# Designing a minibinder against TrmB

The target is the sugar-specific transcriptional regulator TrmB from Halobacteria, or possibly one domain of it.

Target sequence: MLAGTPTVVEIVDTLLDLPARRESDESELAELAGVSRRSAQSHTETLVRAGVLTEVPGTTPQRYRVDEDSEVVEHLWELDAAVARSGPTRD

Starting binder sequence: MSESNKAKIRIYELLLEIAASMISFLSSRAEKARKKGDKEKEERAKEQLEEFIEIYESIEEDIEELA

Modelled complex:
């Protein structure tokens, strides 16, 4: 399981740890998430289409930030908060 | 179905997998606490379990609306 953890999960987990306005390119996301550049490139397109990320206009290389107005991101934050409340150190 | 909606469903399905894992984990925690007679821990685990079930169901509803 750990060796086969879906790389998109690693990228999403990384995005949750960043400030919402943090801008990152694909290379930076790959490094932060601990995944290959190819995996980051592949999943960034999906995350933009899903409304998790938005493209920052006029940047080269293309940079992305979390889409704070997205319904998908709202679910992501709700789930993340619930997980944090359920951890060994909560309460 | 649009490519945007397909991508949303893919992300939602990942969130469902995470929520399901938490539901399984918390069900086990509640049962262990029940067997030990630890009522406070059991009730806490059950409250957390209900939280993840609600999240799971909310996401399922959104997937159905997109499909």

All the complexes described here were modelled, and every binding outcome is a prediction drawn from those models rather than a measurement.

## L15M

The first mutant replaced Leu15, in the binder's first helix, which lay against the target's His75, Leu76 and Leu79. Predicted affinity after L15M stood above that of the starting design. Methionine touched the same residues, so the contacts alone did not explain the gain, although an unbranched, flexible chain may settle more comfortably into this largely hydrophobic patch. The mutant became the running best.

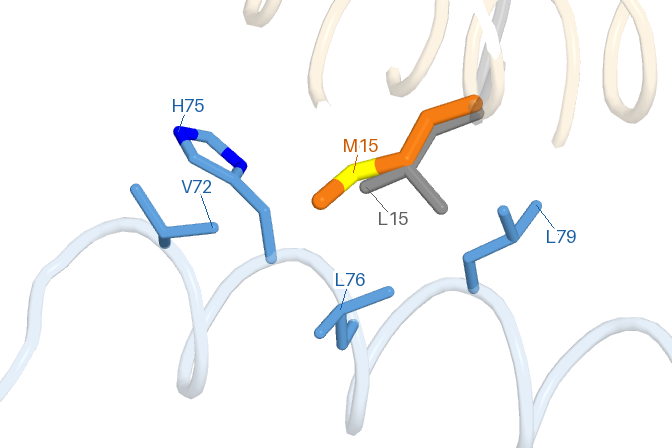
L15M beside the target's Val72, His75, Leu76 and Leu79, with the old side chain gray, the new one orange and the target's residues blue. Here and below, any dashes link polar atoms that lie close in one sampled model; only those that persist from model to model count as bonds in the text.

## Y12T

About a turn earlier, the binder's Tyr12 rested on the target's Val72 and His75. As a variant of the running best, Y12T was predicted to be a much weaker binder. The complex could not be modelled reliably, so there were no new contacts to interpret. Tyrosine presumably has a fit here that a short, branched threonine cannot reproduce, and it was retained.

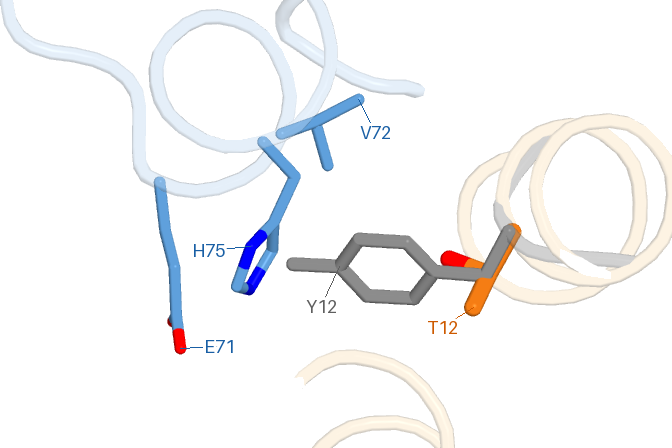
Y12T with the target's Glu71, Val72 and His75.

## E3D

Glu3, near the binder's amino terminus, only grazed the target's Arg49. What E3D produced in the model was essentially unaltered binding. Aspartate kept both the negative charge and the faint contact, and side-chain length probably matters little so far out on the rim. The replacement was not kept.

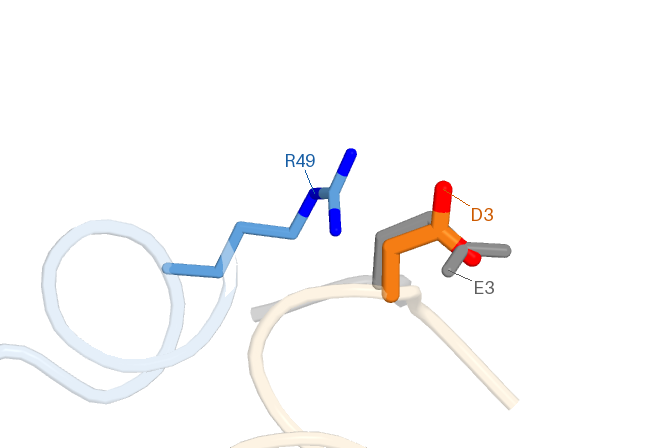
E3D near the target's Arg49.

## F52H

In the binder's second helix, Phe52 spread across the target's Leu79, Ala82, Val83 and Ser86. For this binder, F52H was predicted to help binding. Histidine held on to Ala82 alone, while the binder's Met22 gained a contact with the target's Val83. A smaller ring may have let the neighboring side chains settle better, but the contacts offered no clear explanation. F52H joined L15M in the running best.

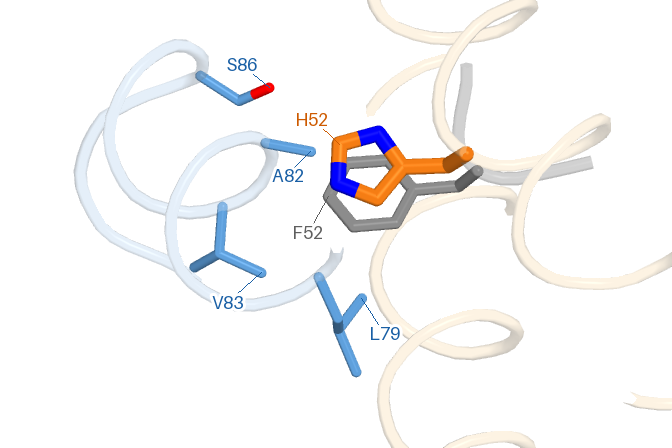
F52H with the target's Leu79, Ala82, Val83 and Ser86.

## A7M

Ala7, in the binder's first helix, sat against the target's Arg49 and Ala50. Relative to the running best, A7M greatly weakened the modelled association. Methionine kept those partners and reached the target's Thr46, but the binder's Ile11 lost its contact with the target's Leu47. I suspect the helices approach so closely here that a longer side chain props them apart. Alanine stayed.

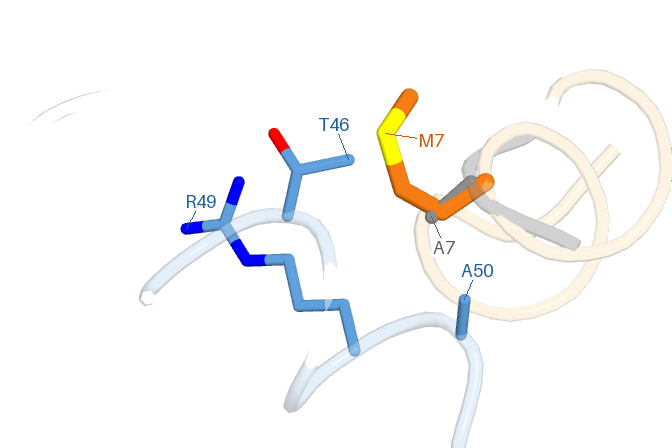
A7M with the target's Thr46, Arg49 and Ala50.

## R29G

Farther along the first helix, the binder's Arg29 hydrogen-bonded to the backbone of the target's Ser86. Computed affinity after R29G stood about level with that of the running best. Glycine made no lasting contact, and the binder's Leu26 also let go of Ser86. A hydrogen bond at an exposed edge competes with water and may be worth little. The running best remained as it was.

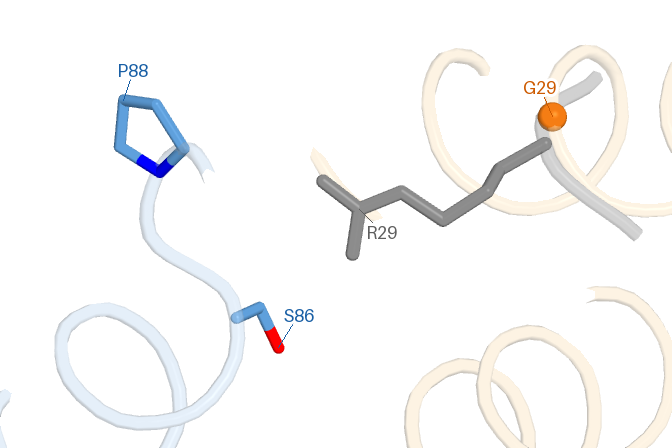
R29G near the target's Ser86 and Pro88.

## F25M

The binder's Phe25 brushed the target's Ser86 and Pro88, where the last helix gives way to a tail. As a variant of the running best, F25M was predicted to bind about equally well. Methionine only skimmed the target's Gly87, which suggested that the aromatic ring had been contributing little. The replacement was not adopted.

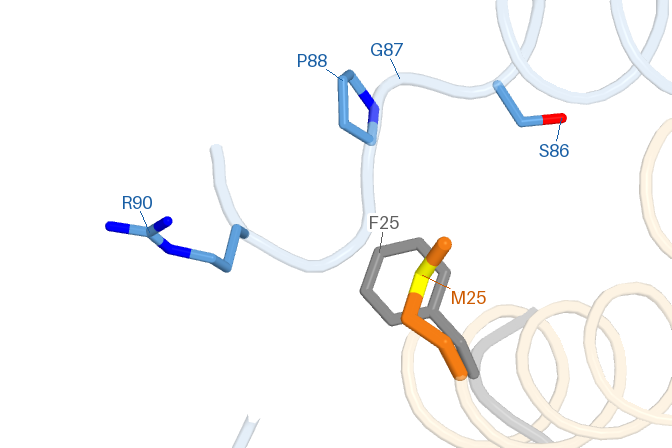
F25M with the target's Ser86, Gly87, Pro88 and Arg90.

## R29Q

This mutant returned to the binder's Arg29 and its hydrogen bond to the target's Ser86 backbone. What R29Q produced was a prediction of practically unchanged binding. Glutamine can donate hydrogen bonds, but it is shorter than arginine and found no steady partner. As with glycine, the bond appeared dispensable. Arginine remained in place.

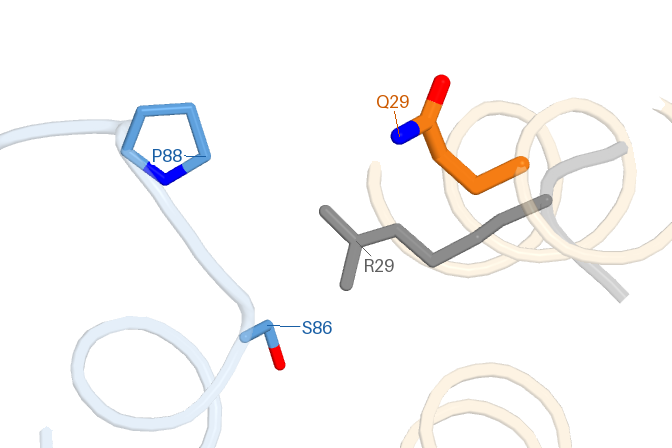
R29Q near the target's Ser86 and Pro88.

## I55T

Ile55, in the binder's second helix, leaned on the target's Glu78 and Leu79. For this binder, I55T was predicted to hinder binding severely. Threonine lost Glu78 and scarcely reached Leu79. It shares isoleucine's branched shape but is smaller and carries a hydroxyl, so the likely cost was the loss of hydrophobic cover over Leu79. Isoleucine was retained.

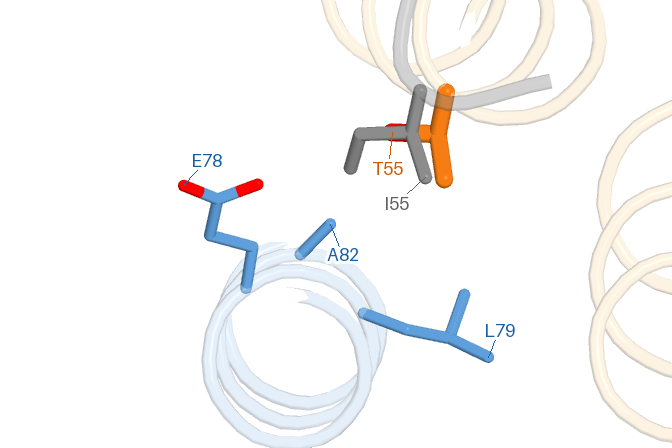
I55T with the target's Glu78, Leu79 and Ala82.

## L14Q

The binder's Leu14, in the first helix, touched Val9 near the target's amino terminus. Relative to the running best, L14Q weakened the computed association. Glutamine lay against the target's Val8 instead. The binder's Ile18 picked up Val9, and its Ile11 traded the target's Val72 for Thr46. A polar amide is probably a poor partner for these valines, and it seemed to unsettle the nearby packing. The mutant was set aside.

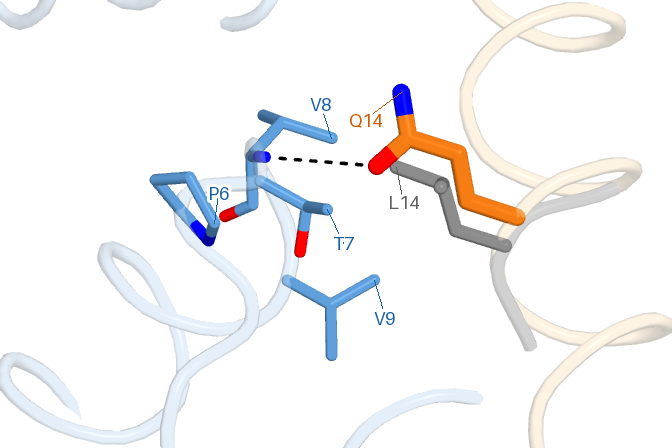
L14Q with the target's Pro6, Thr7, Val8 and Val9.

## F25I

Here isoleucine replaced the binder's Phe25, which lay lightly against the target's Ser86 and Pro88. Predicted affinity after F25I stayed close to that of the running best. Isoleucine settled on the target's Thr89, the binder's Arg29 gained a hydrogen bond to the target's Pro88 backbone, and the binder's Leu26 lost Ser86. The tail is probably pliable enough to swap contacts without much net effect. The replacement was not carried forward.

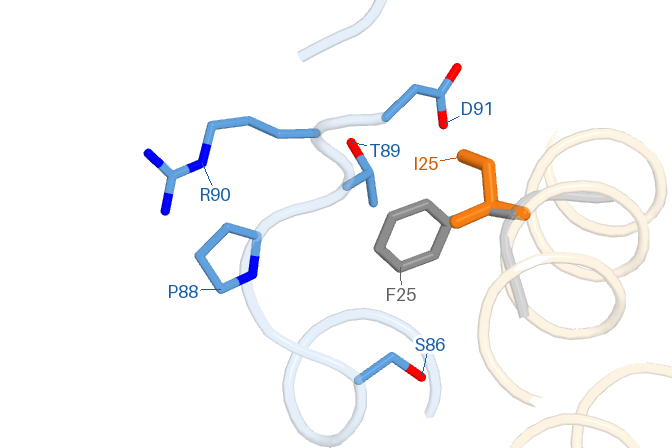
F25I with the target's Ser86, Pro88, Thr89, Arg90 and Asp91.

## A7L

Leucine was next tried in place of the binder's Ala7, the residue facing the target's Arg49 and Ala50. As a variant of the running best, A7L was a far weaker binder in the prediction. Leucine touched only Arg49, and the disruption spread. The binder's Ser4 lost its hydrogen bond to the Arg49 backbone, its Lys8 lost Ala50, and its Ile11 lost the target's Leu47. Together with methionine, this argued for a gap too narrow for a large side chain. Alanine again stayed.

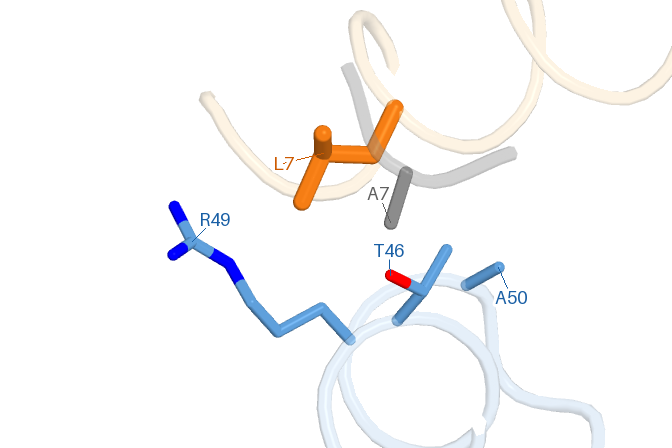
A7L with the target's Thr46, Arg49 and Ala50.

## K8L

Next door, the binder's Lys8 lay across the target's Ala50 and Val72. What K8L produced in the model was weaker binding. Leucine kept both partners, but the binder's Ser4 lost its hydrogen bond to the target's Arg49, and its Ile11 came away from Val72. Lysine's slender chain may supply hydrophobic contact without crowding its neighbors, and its charge could also suit this acidic target. Lysine was kept.

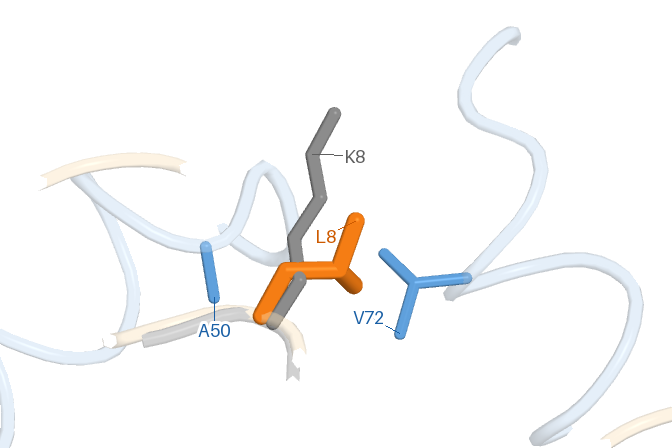
K8L with the target's Ala50 and Val72.

## D62E

Late in the second helix, the binder's Asp62 hydrogen-bonded to the target's His75 while sitting near the like charge of Glu71. For this binder, D62E was computed to be roughly binding-neutral. Glutamate rested against His75, and the binder's Ser58 took over the hydrogen bonding. The negative charge stayed close to Glu71, so the balance probably changed little. The replacement was not taken up.

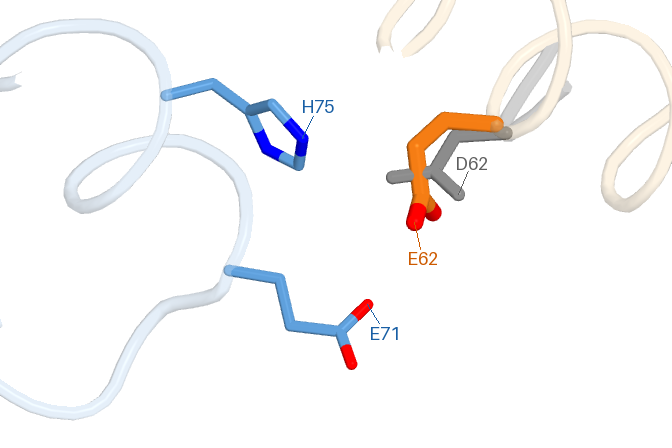
D62E with the target's Glu71 and His75.

## F25N

This mutant put a small polar residue in place of the binder's Phe25 and its glancing contacts with the target's Ser86 and Pro88. Relative to the running best, F25N did not appreciably alter the predicted association. Asparagine had no persistent contact with the target. With methionine, isoleucine and asparagine all tolerated, the position seemed to carry little of the interface. Phenylalanine remained.

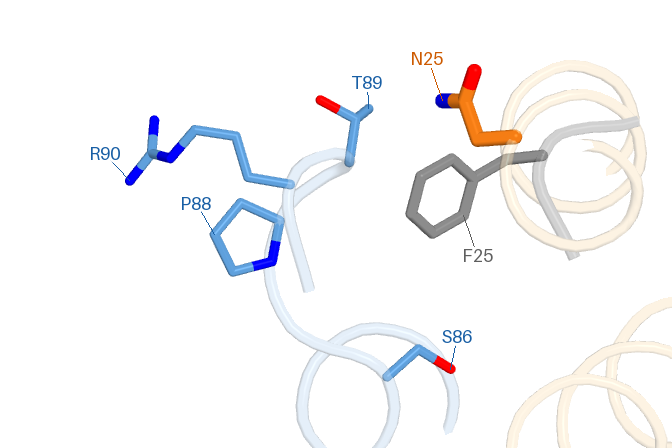
F25N with the target's Ser86, Pro88, Thr89 and Arg90.

## K8F

An aromatic ring then replaced the binder's Lys8, which spanned the target's Ala50 and Val72. Predicted affinity after K8F stood far below that of the running best. No trustworthy arrangement of the complex emerged, so the reason is conjectural. Like leucine, phenylalanine removes the charge and widens the side chain, and its rigid ring may be harder still to accommodate. The mutant was discarded.

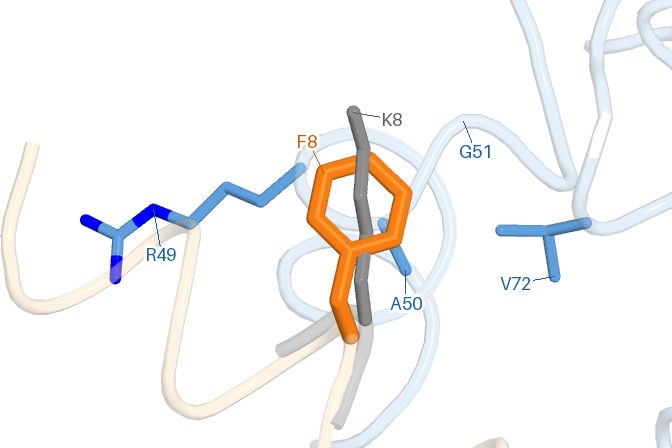
K8F with the target's Arg49, Ala50, Gly51 and Val72.

## Y12W

The binder's Tyr12, lying on the target's Val72 and His75, was exchanged for tryptophan. As a variant of the running best, Y12W was predicted to bind much more weakly. Tryptophan kept both contacts and added the target's Glu71, so lost contacts did not account for the result. Since threonine also fared badly, the site may need tyrosine's particular size and shape, or its hydroxyl in just that place. Tyrosine stayed.

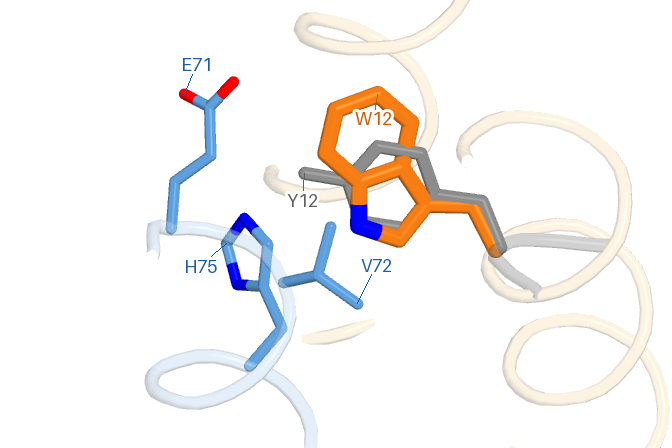
Y12W with the target's Glu71, Val72 and His75.

## I18R

Ile18, midway along the binder's first helix, touched the target's Leu79. What I18R produced in the model was tighter binding. Arginine preserved the Leu79 contact and formed a salt bridge with the target's Asp13. The binder's His52 also gained the target's Val83. At the tail, the binder's Phe25 reached Thr89, its Arg29 bonded to the Pro88 backbone, and its Leu26 left Ser86.

Similar tail movements had accompanied F25I without benefit, so I would favor the salt bridge as the explanation. Arginine's hydrocarbon stem can cover a leucine while its charged tip reaches an acid beyond. I18R was added to the running best.

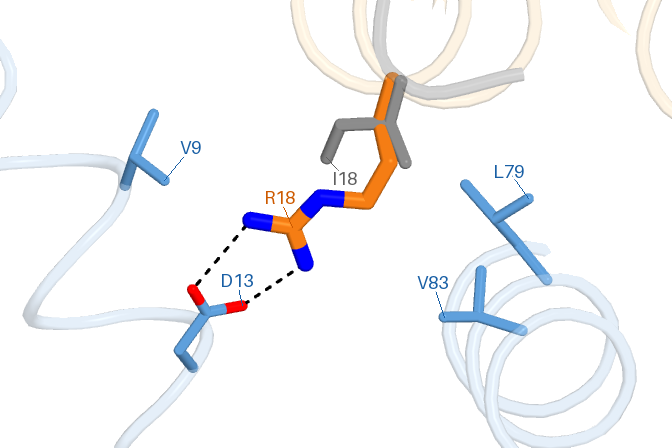
I18R with the target's Val9, Asp13, Leu79 and Val83.

## S4A

Near the start of the first helix, the binder's Ser4 hydrogen-bonded to the backbone of the target's Arg49. For this binder, S4A was predicted to be about binding-neutral. Alanine gave up the bond and only skirted the target's Arg49 and Ala50. The bond was probably of little value in itself, so its loss in A7L and K8L may have been a symptom of a displaced helix. The replacement was not kept.

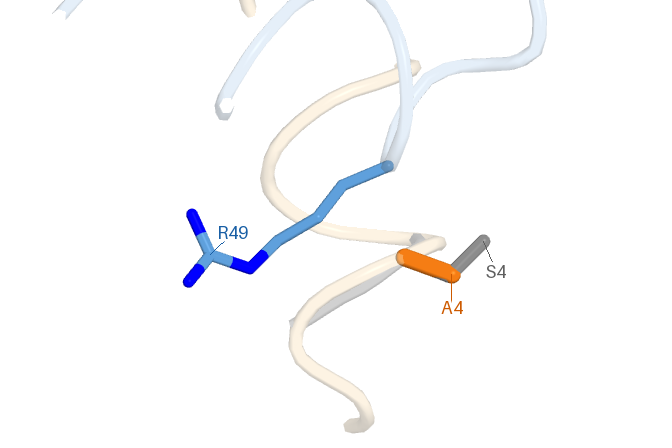
S4A near the target's Arg49.

## The final design

The best design overall combined L15M, F52H and I18R. It was predicted to bind far better than the starting design, and its interface was modelled with confidence.

Final binder sequence: MSESNKAKIRIYELMLERAASMISFLSSRAEKARKKGDKEKEERAKEQLEEHIEIYESIEEDIEELA

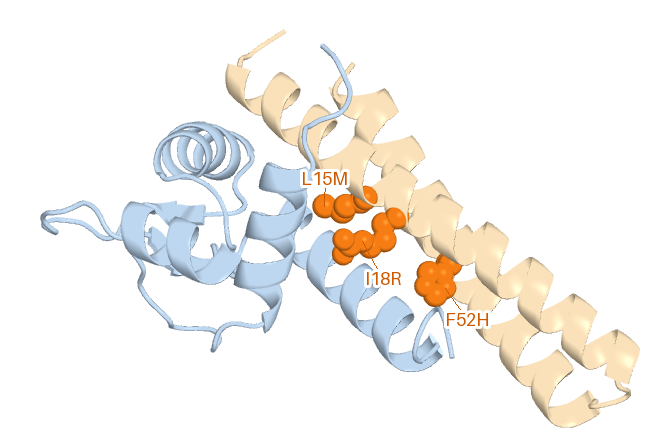
The whole final complex, with the target pale blue, the binder pale orange and the side chains that differ from the start shown as orange spheres.

## What this target wants from a binder

The predictions favored a pair of helices covering the target's largely hydrophobic surface from Val72 to Val83, with the first helix also reaching Val9, Leu47 and Ala50. On the binder, they favored methionine over leucine at position 15, tyrosine at 12, and hydrophobic side chains at 14 and 55. Ile11 lay against the target's Leu47 and Val72 and was never replaced, but several mutants with weaker predicted binding disturbed it.

Around that core, the models preferred a small alanine at binder position 7, a slender, charged lysine at 8, and histidine over phenylalanine at 52. At 18 they favored arginine, which could cover the target's Leu79 and pair with Asp13. Binder positions 3, 4, 25, 29 and 62 were indifferent to the replacements tried.

The predictions argued against bulk at binder position 7, leucine or phenylalanine at 8, a much smaller or larger residue at 12, and polar replacements at 14 or 55. Extra contacts were no guarantee of tighter predicted binding, and fit within the core appeared to matter more than hydrogen bonds at the rim.